The target is a DUF1805 domain-containing protein from the Terrabacteria group.

Target sequence: MKDIIVKGVKYEGIEIELPKTTLLIIKGKKGFIMCGALNVDVYNTPNMLERNVICASVRGVRTFDDMLNANIYDLSNGMKALGAYKGMRVDEALVYIS

Starting binder sequence: SKEIEKLIKEVDKYGDSGSFLLKGQGAALLALREFIRKIKKGELTEADKEFLKEIGKTEEEALKDYKIQKEILIEALKKLLKQKKEEENN

Predicted complex (target, then binder):
Amino acid sequence: MKDIIVKGVKYEGIEIELPKTTLLIIKGKKGFIMCGALNVDVYNTPNMLERNVICASVRGVRTFDDMLNANIYDLSNGMKALGAYKGMRVDEALVYIS
Amino acid sequence: SKEIEKLIKEVDKYGDSGSFLLKGQGAALLALREFIRKIKKGELTEADKEFLKEIGKTEEEALKDYKIQKEILIEALKKLLKQKKEEENN
Repeated sequence: MKDIIVKGVKYEGIEIELPKTTLLIIKGKKGFIMCGALNVDVYNTPNMLERNVICASVRGVRTFDDMLNANIYDLSNGMKALGAYKGMRVDEALVYIS
Repeated sequence: SKEIEKLIKEVDKYGDSGSFLLKGQGAALLALREFIRKIKKGELTEADKEFLKEIGKTEEEALKDYKIQKEILIEALKKLLKQKKEEENN
């Protein structure tokens, strides 16, 4: 686990080593941002909509610093409802998962 | 399968003290399993078909992608649960 501090707010950086890839996740208190190995669209399937999961994905990242400098590739309807959108900078979107 | 059922039991065990991440990933795993089952059995609802149309995937494309995603989530949940256990023991 790694502490990630942005504008005075602490987020948890989670790195998961898998056989063929490494997963990077930035976790806040109410949502999370994932690297491109994990798809977001499952959270928008009809069975998942009532859960209002707050999450997004980014592409082309290898470090947490890459993620902070990236733009949202895809996001859950729960996160859209808070005001986030595709192409939004991650470092600005963190407020929605804090 | 029995592996998934064991994982979800462990996720539920941490639900009250729980990580929002664990709950979300567990729910995603169950949703992937159910969606895969419906594709294989020809049992997609009209809402499921509309969802696939909205994201621009055929049933065949979704099946391939979701099988891969399911395997990634199984391994990710194993690691997340192990990490949660270690936090409680330390």

All structures and changes in binding described here were predicted by computation, and none was confirmed by measurement.

In the first trial, the L32G mutant was predicted to bind far less avidly than the parent, meaning the best design so far. L32, in binder helix 2, had rested against target V42. Glycine made no steady contact, and several other contacts shifted. Losing a hydrophobic side chain and making the helix more flexible probably both hurt. The parent was kept.

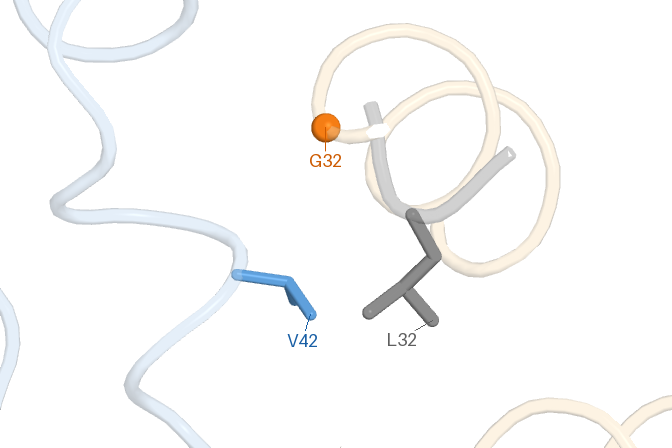
L32G beside target V42, with the old side chain in gray, the new one in orange and target residues in blue. Here and below, any dashes link polar atoms that lie close in one sampled model; the description keeps to bonds found in a majority of the models.

According to the prediction, the G24E variant bound better than the parent. G24, also in helix 2, had only grazed target Y43 and M48. Glutamate formed a salt bridge with target R51 and lay against V53, so it probably helped by filling vacant space with a complementary charge. This variant became the parent.

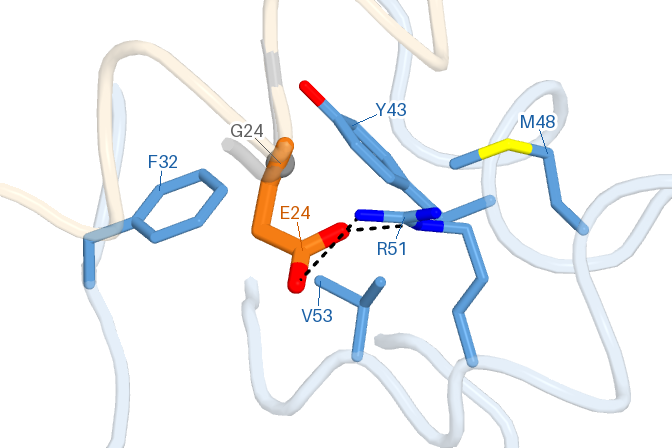
G24E with target F32, Y43, M48, R51 and V53.

Trial 3 made two changes in helix 2, K23Y and L32M, and the predicted outcome was a steep decline in binding. K23 had brushed target R51, whereas tyrosine found no steady partner. Methionine kept the contact with target V42 and added T45, but binder F20 came away from target K30, G31 and F32. Neither mutation could be blamed separately, and both were dropped.

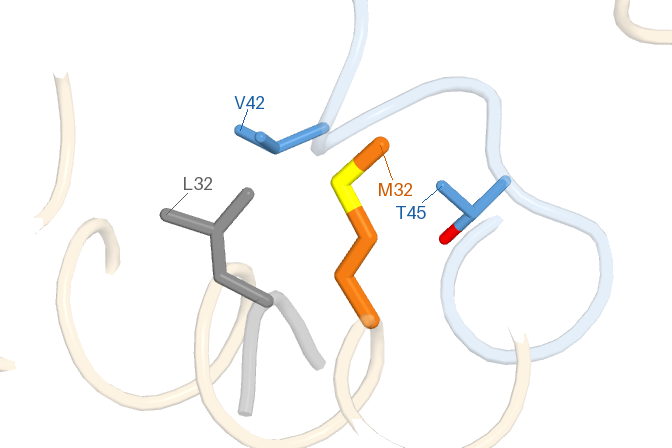
L32M with target V42 and T45.

The sequence containing F20Q and A28F bound much more loosely in the model. Polar glutamine gave up the packing of F20 on target K27, K30, G31 and F32. A28 had sat against target V42 and Y43, while phenylalanine met D41, V42 and T45 in a shifted pose. The ring may have been too large for that close approach, though the loss at position 20 could also account for the result. The parent stayed.

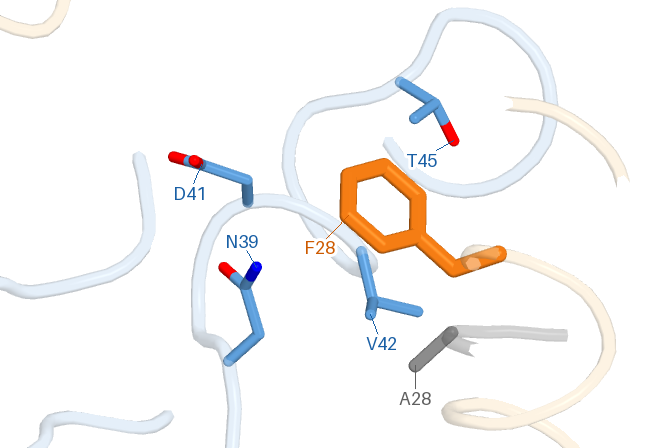
A28F with target N39, D41, V42 and T45, the old binder laid onto the new pose.

S19L and Y66H together were expected to lower affinity sharply. Loop residue S19 had only skimmed target K27, and leucine made no lasting contact. In helix 4, the smaller histidine lost the packing of Y66 on target D41. The pose moved and binder F20 left target K30, G31 and F32, so the damage seemed to spread beyond the mutated sites. The pair was discarded.

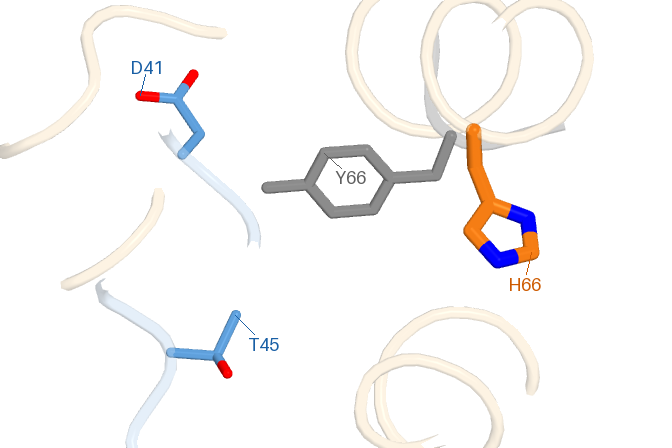
Y66H with target D41 and T45.

The Q83R mutant was predicted to bind about as avidly as the parent. Arginine preserved the hydrogen bond from this helix 4 position to the backbone of target E15 and added packing on I14. Either long polar side chain apparently served, and the mutation was not carried forward.

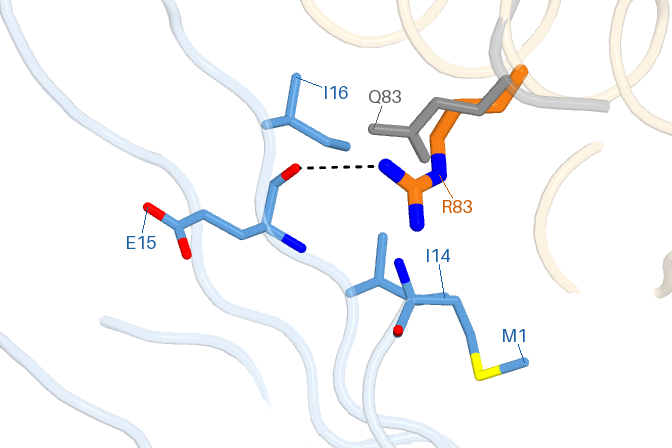
Q83R with target M1, I14, E15 and I16.

By the prediction, the E34L variant bound worse than the parent. E34, in helix 2, had hardly reached target N47, and leucine made no steady contact. Elsewhere, binder D65 lost its hydrogen bond to target N39 but also escaped the like charge of D41. These contacts did not clearly explain the decline, and E34 was retained.

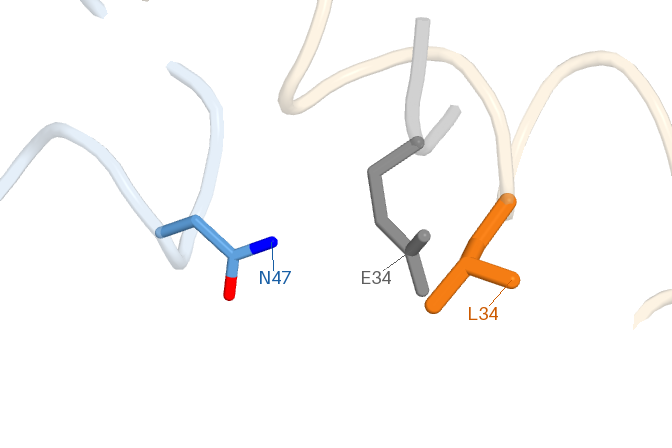
E34L beside target N47.

Trial 8 introduced L21F, and the computed outcome was essentially no change in binding. Like leucine, phenylalanine packed from helix 2 against target I25, K27 and F32, and it also reached I14. This largely hydrophobic patch on the target's strands seemed to accept the ring without rewarding it, so L21 stayed.

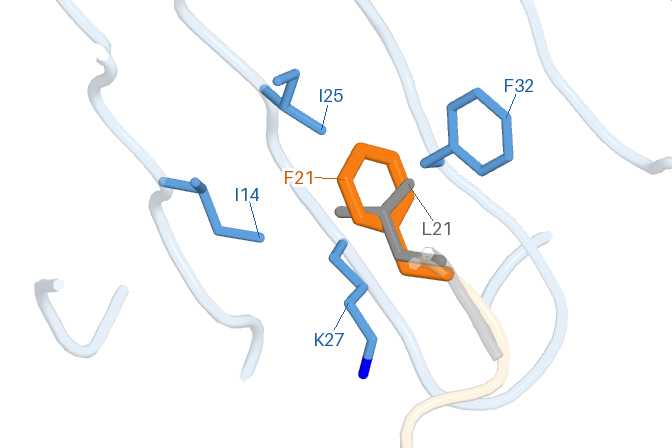
L21F with target I14, I25, K27 and F32.

The sequence containing F20L and Y66F was modelled as binding more tightly. Leucine kept the contacts with target K30 and G31 but let go of K27 and F32, and binder E24 now packed on F32. Without the tyrosine hydroxyl, F66 still lay against target D41 and also met T45. Both side chains may have fitted more comfortably, but their contributions could not be separated. The double mutant became the parent.

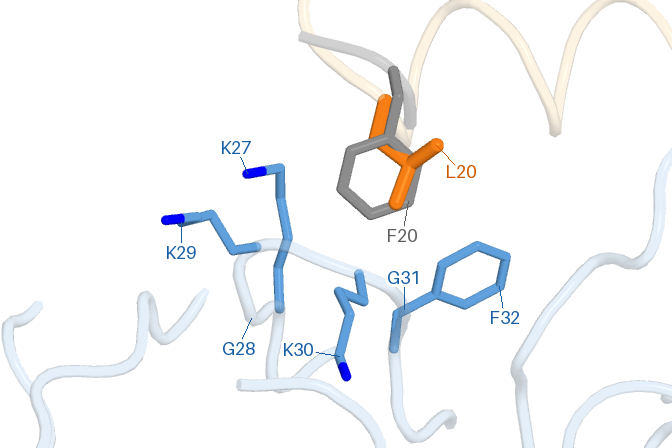
F20L with target K27, G28, K29, K30, G31 and F32.

D48S and Q69M in the binder were expected to reduce affinity greatly. D48, in helix 3, had made only glancing contact with target P46. Q69, in helix 4, had hydrogen-bonded to the backbone of target A37 and N39 and packed on L38 and N39. Methionine cannot replace those amide hydrogen bonds, which was a plausible cause, but the variant could not be placed reliably on the target and D48S may also have mattered. Both were set aside.

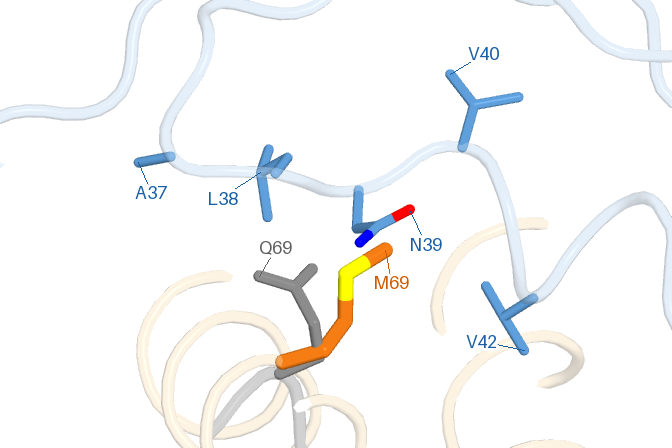
Q69M with target A37, L38, N39, V40 and V42, the variant laid onto the parent's pose.

The mutant carrying A27W and D48T was predicted to bind far less avidly than the parent. Tryptophan met the same target residues as alanine, M48 and R51, and threonine grazed P46 much as aspartate had. Binder E24 lost its contact with target F32. Crowding by the tryptophan was possible, but the contacts changed too little to explain so large a drop. Neither mutation was kept.

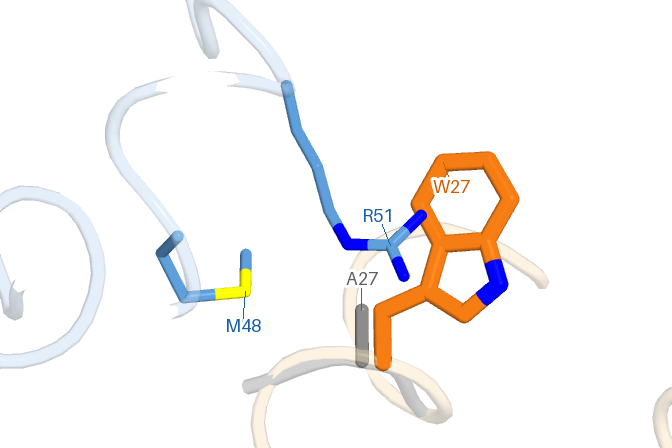
A27W with target M48 and R51.

According to the prediction, the variant with D48F and I72V bound much worse. Phenylalanine packed on target P46, and valine in helix 4 held L23 and added L38, but binder F66 lost target D41 and T45. Serine, threonine and phenylalanine at position 48 had now each accompanied a large decline. The aspartate might have supported the binder's own structure, although it was never mutated alone. The parent remained.

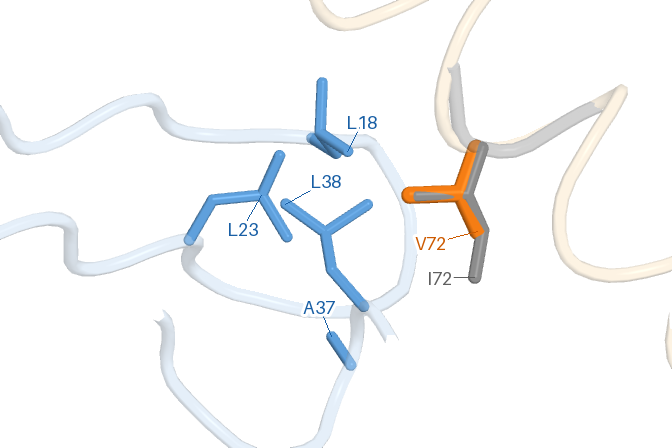
I72V with target L18, L23, A37 and L38.

Trial 13 combined L21E and F51Y, and the predicted outcome was a decline in binding. Glutamate formed a salt bridge with target K27 and touched I14, but abandoned hydrophobic I25 and F32. In helix 3, tyrosine kept the packing of F51 on target N44, T45 and P46 and hydrogen-bonded to the backbone of D41, while binder I55 and F66 lost contact with D41. The new polar bonds apparently did not repay the lost packing, and the pair was dropped.

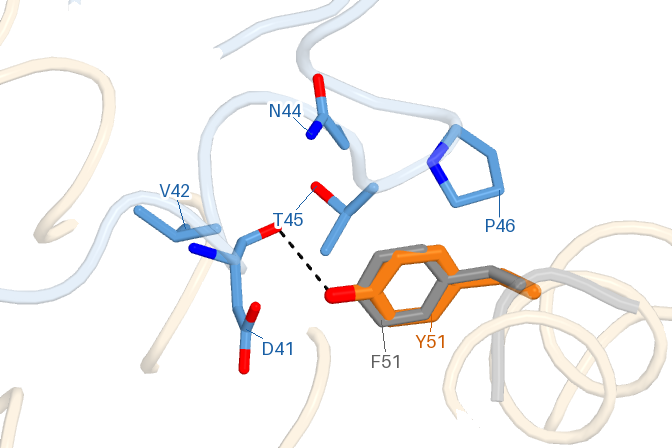
F51Y with target D41, V42, N44, T45 and P46.

The sequence containing L21I and Q25L bound with about the same tightness in the model. Isoleucine covered target I25, K27 and F32 and added I14. Leucine gave up the hydrogen bond from Q25 to target Y43, while binder E24 gained a backbone hydrogen bond to that residue. The Q25 bond therefore looked dispensable, unless gains elsewhere masked its loss. The parent was unchanged.

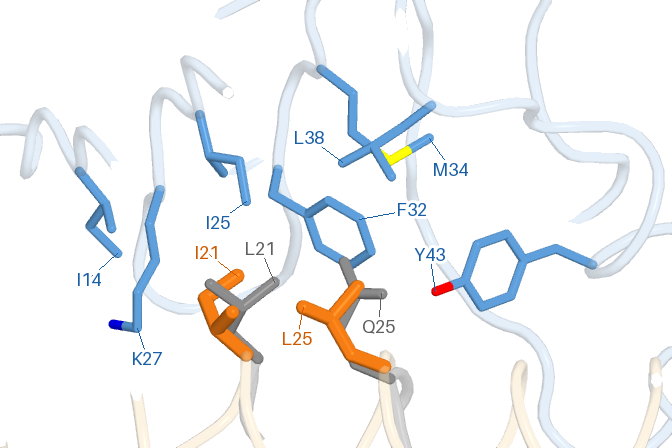
L21I and Q25L with target I14, I25, K27, F32, M34, L38 and Y43.

L21W in the binder was expected to lower affinity. Tryptophan retained target I25, K27 and F32 and extended to I16, but binder Q69 lost its hydrogen bond to the backbone of target A37. Since phenylalanine and isoleucine had been tolerated here, the larger indole probably exceeded the available room. Leucine was kept.

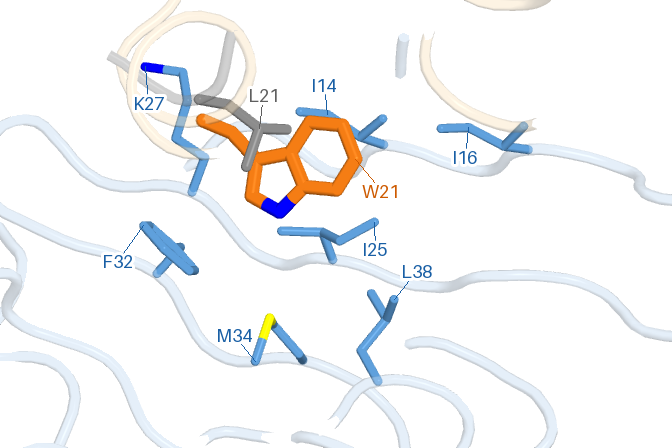
L21W with target I14, I16, I25, K27, F32, M34 and L38.

The mutant with K23L and F35V was predicted to bind far less avidly. Leucine lost the faint contact of K23 with target R51, and valine scarcely reached T45, on which F35 had packed. Binder L20 also left target K30 and G31. A similar loss at position 20 had accompanied K23Y, hinting that the lysine helped position the start of helix 2, but both trials included another mutation. The parent stood.

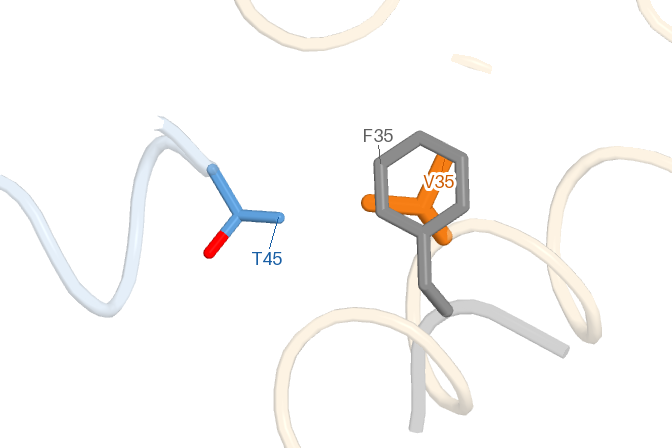
F35V beside target T45.

By the prediction, the variant with L20E and F51E bound much worse than the parent. Glutamate at position 20 made no steady contact, despite the opposite charge of target K30. At position 51 it kept only target P46, losing D41, N44 and T45, and the pose shifted. Lost hydrophobic packing, perhaps with repulsion from target D41, was the likely cause. Both mutations were discarded.

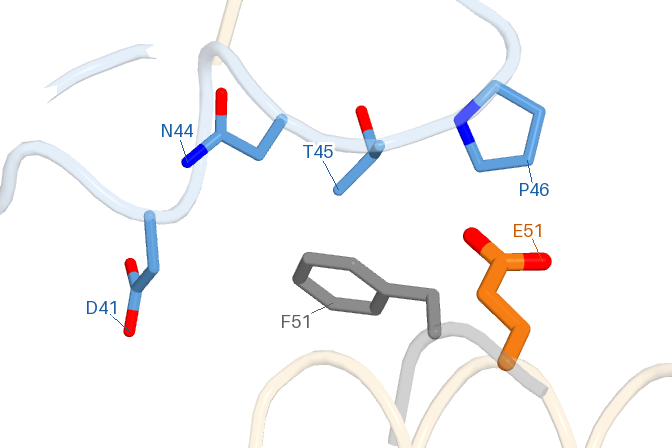
F51E with target D41, N44, T45 and P46.

The best design overall came from trial 9 and carried F20L, G24E and Y66F. It was predicted to bind far better than the starting binder, with a confidently modelled interface.

Final binder sequence: SKEIEKLIKEVDKYGDSGSLLLKEQGAALLALREFIRKIKKGELTEADKEFLKEIGKTEEEALKDFKIQKEILIEALKKLLKQKKEEENN

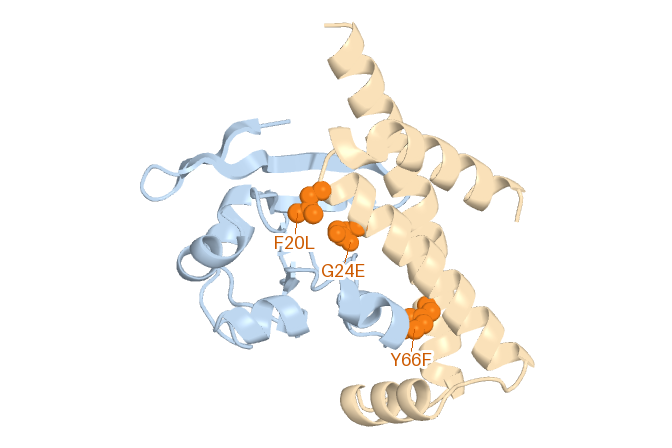
The whole final complex, with the target in pale blue, the binder in pale orange and side chains that differ from the start as orange spheres.

Against this target, the predictions favored hydrophobic packing supported by well-placed polar groups. In binder helix 2, that meant glutamate at 24 to pair with target R51, leucine at 20 against target K30 and G31, a hydrophobic residue smaller than tryptophan at 21 against target I25, K27 and F32, and leucine at 32 on target V42. The target's surface from D41 to P46 was covered by binder phenylalanines at 35, 51 and 66. Binder Q69 supplied hydrogen bonds to the backbone of target A37 and N39, and small alanines at 27 and 28 allowed a close approach.

The predictions argued against glycine at binder position 32, leucine at 34 and tryptophan at 21. Less certainly, because these mutations came in pairs, they disfavored polar or charged residues at 20, 21 and 51, bulky rings at 27 and 28, smaller side chains at 35 and 66, and replacement of K23, D48 or Q69. Extra contacts alone were a poor guide, as they often came with equal or weaker predicted binding.